Researcher: The target is a bacterial thioredoxin-like fold domain-containing protein: MKKIQVLGPGCAKCSQTAEMITAAALKQKVEVEVTKVTDLKVMLSFGILSTPAVVVEGTLVHSGSVPKLEQILDWLKPYPLRRPLVRLRPC

The starting nanobody is: QVQLQESGGGLVQAGGSLRLSCAASGRTDSISVMGWFRQAPGTEREFVAAIIVRDGSPYYADSVKGRFTISIDKAKNTVYLQMNSLKPEDTAVYYCAAVLLEPNAPEEKYWGQGTQVTVSS

Where do they meet?

Modeller: The binder's CDR1, CDR2 and framework cover the target helix bearing Glu19, Thr22 and Leu26, while CDR3 follows the target strand from Glu33 to Lys36. Numbering is sequential along each chain, with no antibody scheme. All structures and outcomes come from computed predictions rather than measurements.

Researcher: Would the p.Ile52Val/p.Asp55His/p.Pro103Asp variant bind more weakly than the start, or more strongly?

Modeller: More weakly, the prediction says. Binder Val52 keeps target Glu19 but loses Met20 and Ala23, and binder Ser32 and Val33 also leave that glutamate. Reduced helix packing may outweigh the new salt bridge from Asp103 to target Lys36.

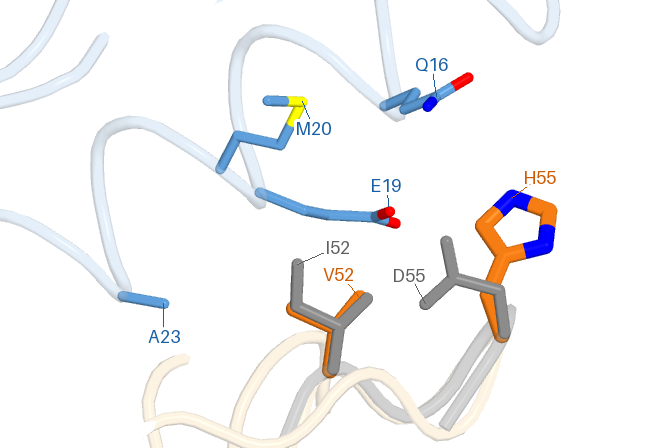
Replacements p.Ile52Val/p.Asp55His near target Gln16, Glu19, Met20 and Ala23, with old side chains gray, new ones orange and target residues blue. Dashes in these pictures mark polar contacts in a single prediction; the text counts only contacts that most of the models share.

Researcher: Would binding be better or worse after p.Ile52Met alone?

Modeller: Far worse, as modelled. No reliable complex emerges. Branched isoleucine fits against target Glu19, Met20 and Ala23, perhaps in a way that longer, flexible methionine cannot.

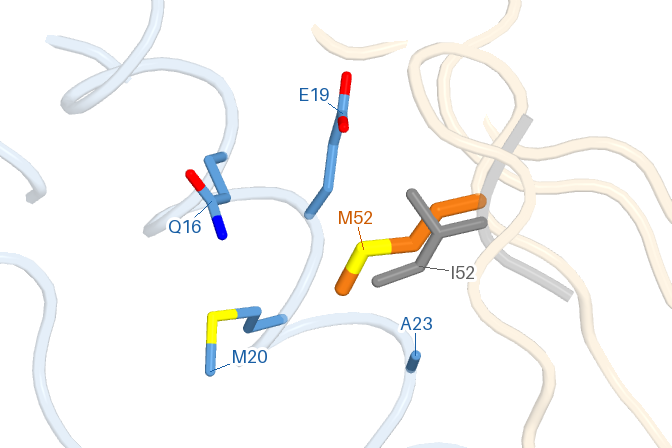
Replacement p.Ile52Met beside target Glu19, Met20 and Ala23.

Researcher: Is p.Ile52Arg/p.Arg54Tyr/p.Leu101Ile likely to make the binder stickier?

Modeller: No, it is predicted to be much less sticky, with no dependable placement. All three original residues touch target Glu19, and tyrosine cannot reproduce arginine's salt bridge there.

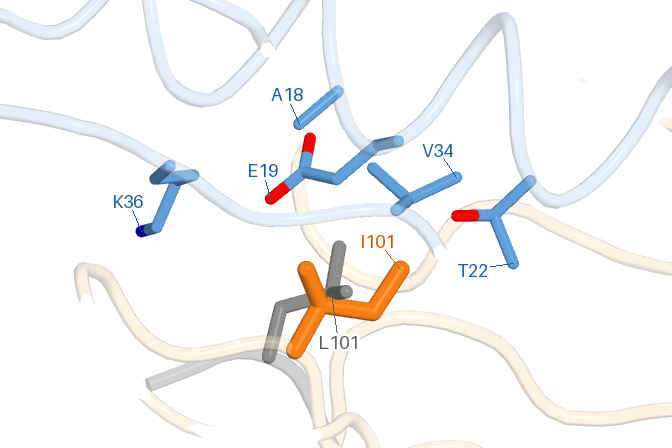
Replacement p.Leu101Ile, overlaid on the earlier pose, near target Ala18, Glu19 and Val34.

Researcher: Would p.Val99Lys weaken or strengthen binding?

Modeller: It is expected to weaken it. Lysine keeps target Thr22 and reaches Leu26, but binder Val33 and Leu101 lose target Glu19, suggesting that the longer side chain disturbs its neighbours.

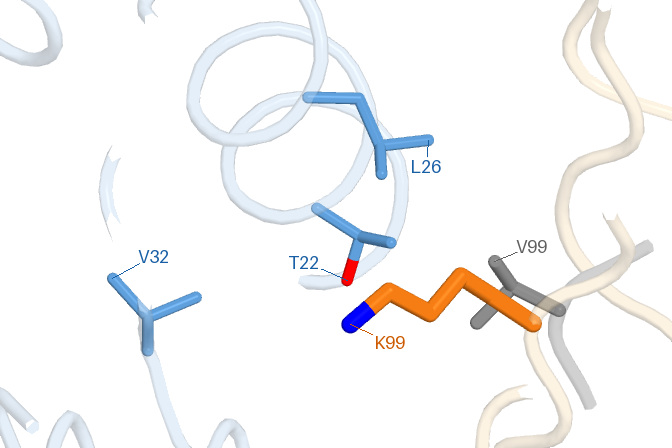
Replacement p.Val99Lys beside target Thr22 and Leu26.

Researcher: Better or worse after p.Ile52Arg/p.Leu101Ser/p.Glu107Tyr?

Modeller: Far worse in the prediction, which finds no convincing arrangement. Charge enters a hydrophobic contact, a packing leucine shrinks, and the glutamate that hydrogen-bonds to target Thr22 goes. Their separate effects are unclear.

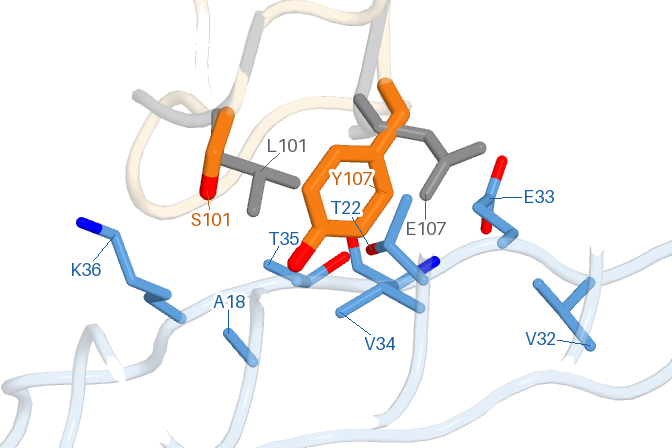
Replacements p.Leu101Ser/p.Glu107Tyr on the earlier pose, near target Thr22 and Val34.

Researcher: Is p.Leu101Ile/p.Ala105Thr/p.Lys109Tyr likely to be stickier?

Modeller: No, computed binding falls sharply and the pose is uncertain. Binder Leu101 rests against target Ala18, Glu19 and Val34, whereas the other two positions only graze the target. Added branching near the backbone might distort CDR3.

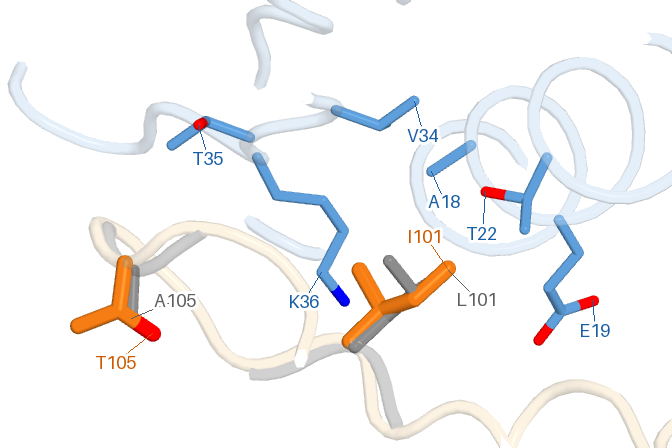
Replacements p.Leu101Ile/p.Ala105Thr near target Ala18, Val34 and Thr35.

Researcher: Would p.Ile52Tyr/p.Tyr59Arg/p.Asn104Gly bind more weakly or more strongly?

Modeller: Much more weakly, by prediction, without a trustworthy complex. Two helix contacts change, and glycine has no side chain to hydrogen-bond with target Thr38, so both patches may suffer.

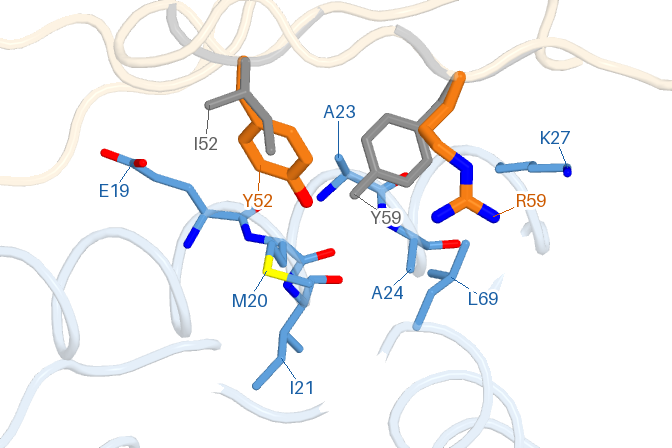
Replacements p.Ile52Tyr/p.Tyr59Arg on the earlier pose, near target Met20, Ala23 and Leu69.

Researcher: Would the binder do better or worse with p.Tyr59Leu?

Modeller: Worse, as computed. Leucine retains target Ala23 but trades Leu69 for Lys27. The aromatic ring probably spans this surface better.

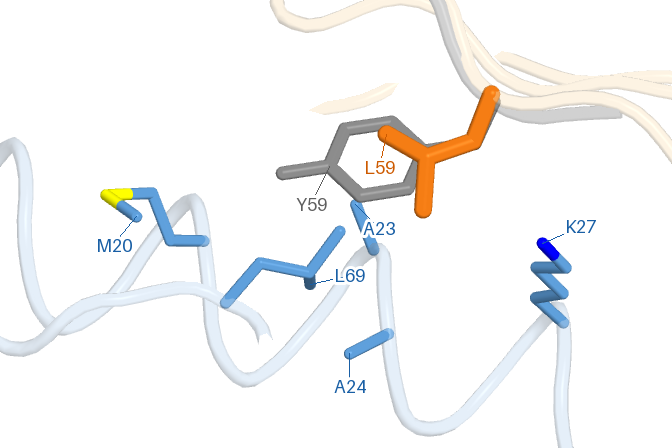
Replacement p.Tyr59Leu among target Ala23, Lys27 and Leu69.

Researcher: Is p.Asp55Asn/p.Ala105Glu/p.Glu107Asp likely to make it stickier?

Modeller: Yes, it is predicted to be stickier and becomes the best design so far. Binder Asp107 loses the hydrogen bond to target Thr22, but keeps its backbone pairing with target Val34, adds a hydrogen bond to that backbone and nestles against Glu33 and Val34. Binder Lys109 now bonds to the backbone of target Val32. Closer strand contact may explain the gain, though no replacement is isolated.

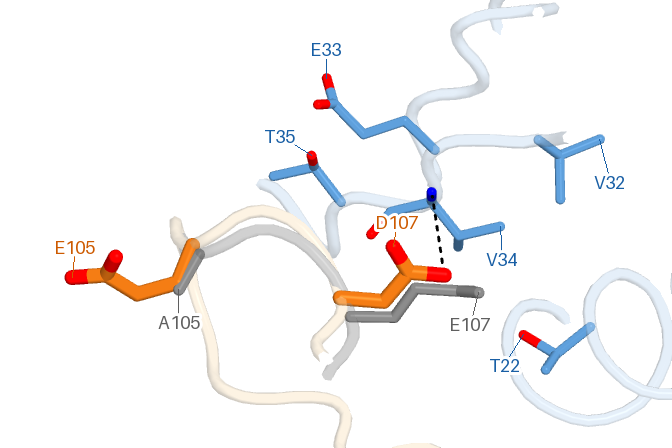
Replacements p.Ala105Glu/p.Glu107Asp near target Thr22 and Val32 through Thr35.

Researcher: From that design, would p.Ser32Gly/p.Arg54Tyr/p.Lys109Phe weaken or strengthen binding?

Modeller: Modelled binding weakens greatly, leaving no clear pose. The new side chains cannot supply the salt bridge to target Glu19 or the hydrogen bond to target Val32, a plausible cause.

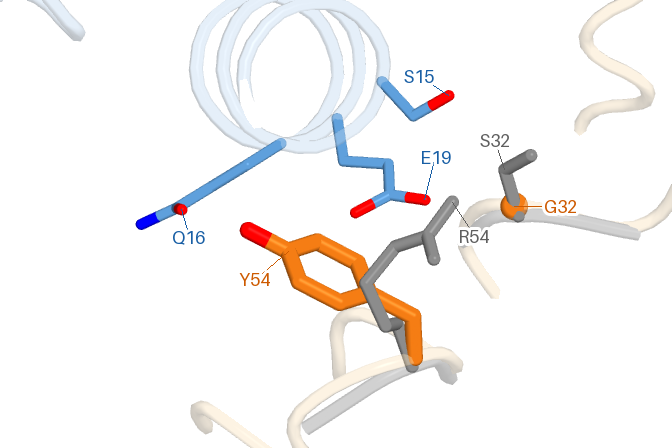
Replacements p.Ser32Gly/p.Arg54Tyr on the earlier pose, near target Ser15 and Glu19.

Researcher: Better or worse after p.Leu101Lys/p.Pro103Val/p.Asn104His?

Modeller: Far worse, with no reliable predicted complex. Binder Asn104 hydrogen-bonds to target Lys36 and Thr38. Changing it while removing a rigid proline and adding charge could unsettle CDR3.

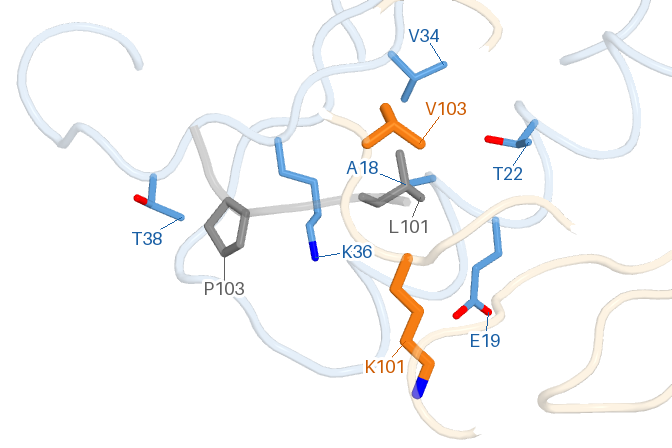
Replacements p.Leu101Lys/p.Pro103Val near target Val34, Lys36 and Thr38.

Researcher: Is p.Ser32Phe likely to add stickiness?

Modeller: No, a large loss is predicted, and the placement becomes doubtful. The small CDR1 serine lies against target Glu19, where a phenyl ring may lack room.

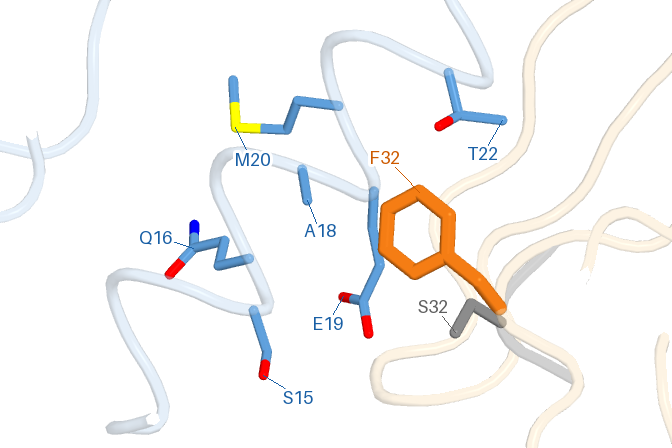
Replacement p.Ser32Phe on the earlier pose, near target Ser15 and Glu19.

Researcher: Would p.Lys109Thr bind more weakly than the best design so far, or more strongly?

Modeller: More weakly, as modelled. Threonine seems too short to reach the backbone of target Val32. That hydrogen bond disappears, as does the packing of binder Asp107 against target Glu33.

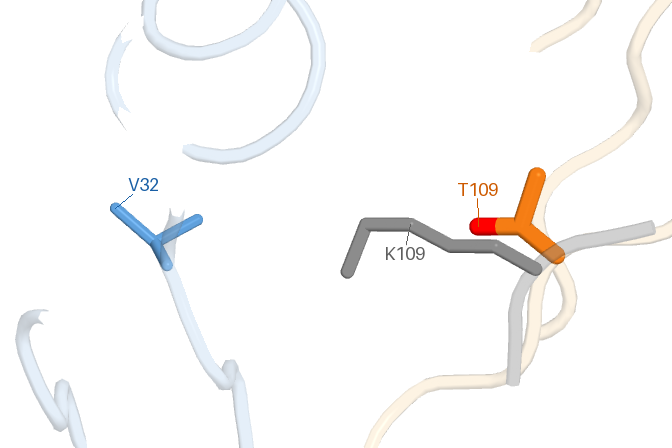
Replacement p.Lys109Thr beside target Val32.

Researcher: Would binding be better or worse after p.Arg54Glu/p.Pro106Met/p.Asp107His?

Modeller: Far worse, by prediction, with the arrangement unresolved. Glutamate would put a like charge beside target Glu19, while the other replacements could disrupt contacts with target Glu33 and Val34.

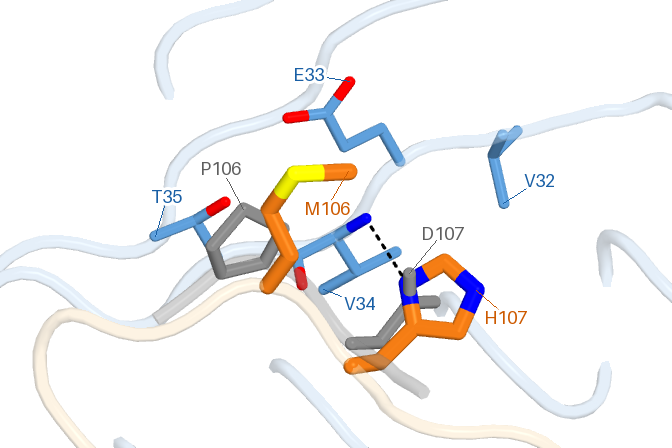
Replacements p.Pro106Met/p.Asp107His along target Val32 through Thr35.

Researcher: Is p.Leu101Ser alone likely to make the binder stickier?

Modeller: Yes, predicted binding improves, and the replacement is carried forward. Serine gives up target Ala18, Glu19 and Val34 and only brushes Lys36. Binder Lys109 gains target Leu26, but other packing is lost, so the contacts do not readily explain the gain.

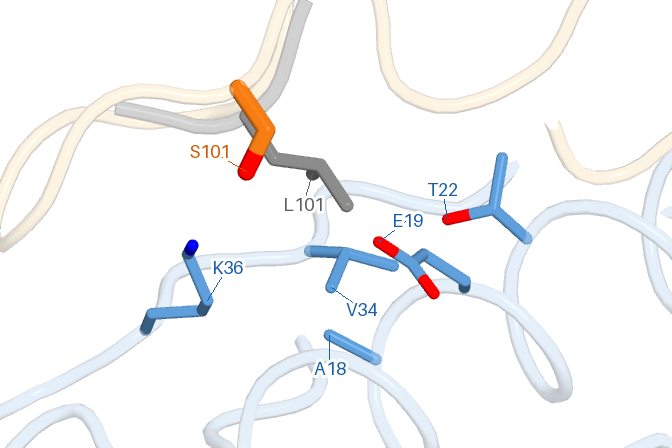
Replacement p.Leu101Ser near target Ala18, Glu19, Val34 and Lys36.

Researcher: Would p.Arg54Tyr by itself weaken or strengthen binding?

Modeller: It is expected to weaken it greatly, leaving no credible pose. Arginine hydrogen-bonds to target Ser15 and pairs with Glu19's negative charge. This trial isolates the replacement, suggesting those interactions matter.

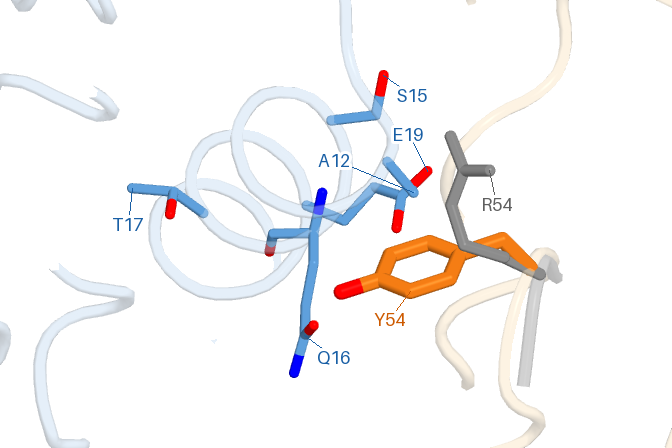
Replacement p.Arg54Tyr on the earlier pose, near target Ser15 and Glu19.

Researcher: Better or worse after p.Asp29Phe/p.Leu100Thr/p.Pro103Tyr?

Modeller: Better, as computed, and all three are kept. Where proline only skimmed the surface, binder Tyr103 lies against target Gly10, Lys36 and Thr38, hydrogen-bonding to Ser15 and the Gly10 backbone. Binder positions 29 and 100 make no lasting contact before or after, so tyrosine is the plausible contributor, though it is not tested alone.

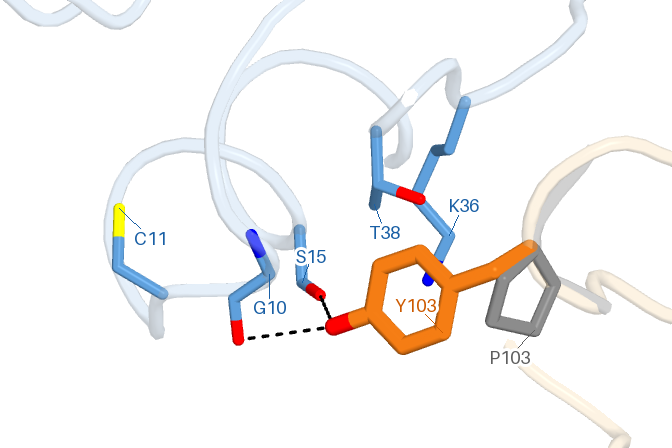
Replacement p.Pro103Tyr among target Gly10, Ser15, Lys36 and Thr38.

Researcher: Is p.Ile52Tyr/p.Val99Gln/p.Asn104His likely to be stickier?

Modeller: No, it is predicted to be far less sticky and cannot be placed reliably. Larger side chains may spoil the packing at target Glu19, Met20 and Thr22 and the hydrogen bonding at Thr38.

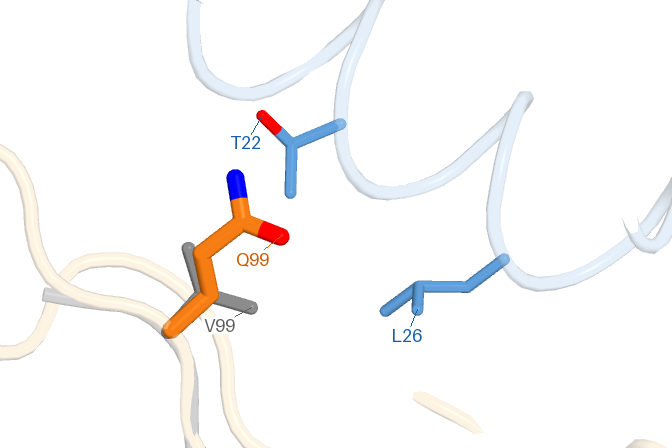
Replacement p.Val99Gln on the earlier pose, near target Thr22 and Leu26.

Researcher: Which design is best overall?

Modeller: The one carrying p.Asp29Phe/p.Asp55Asn/p.Leu100Thr/p.Leu101Ser/p.Pro103Tyr/p.Ala105Glu/p.Glu107Asp, predicted to bind far better than the start, with a confidently modelled interface. Its sequence is: QVQLQESGGGLVQAGGSLRLSCAASGRTFSISVMGWFRQAPGTEREFVAAIIVRNGSPYYADSVKGRFTISIDKAKNTVYLQMNSLKPEDTAVYYCAAVTSEYNEPDEKYWGQGTQVTVSS

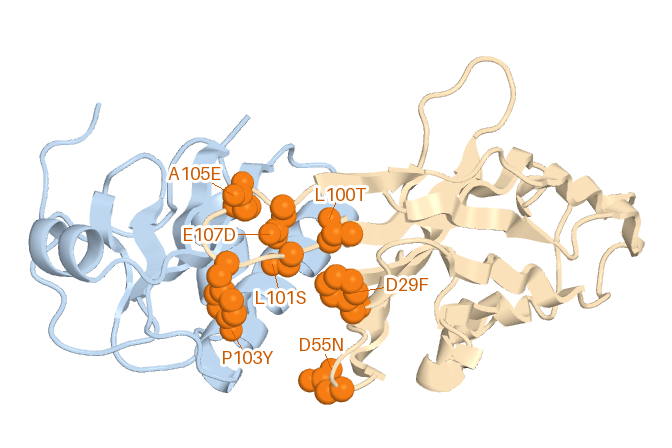
The final complex, with the target pale blue, the binder pale orange and changed side chains as orange spheres.

Researcher: What does this target want from a binder?

Modeller: On the helix, the predictions favor binder Arg54's positive charge opposite target Glu19, branched hydrophobic residues at Ile52 and Val99, an aromatic Tyr59 and a small Ser32. Framework Phe37 and Phe47 cover target Leu26, though neither is varied.

Along the strand, they favor short polar residues at binder Asn104 and Asp107, pairing with the backbone of target Lys36 and Val34, and Tyr103 reaching the target's Gly10 loop. These preferences rest on combined replacements, whereas single ones support the binder's small Ser101 and long Lys109.

They argue against bulk at binder position 32, methionine at 52, lysine at 99, shorter side chains at 59 or 109, and giving up the charge at 54.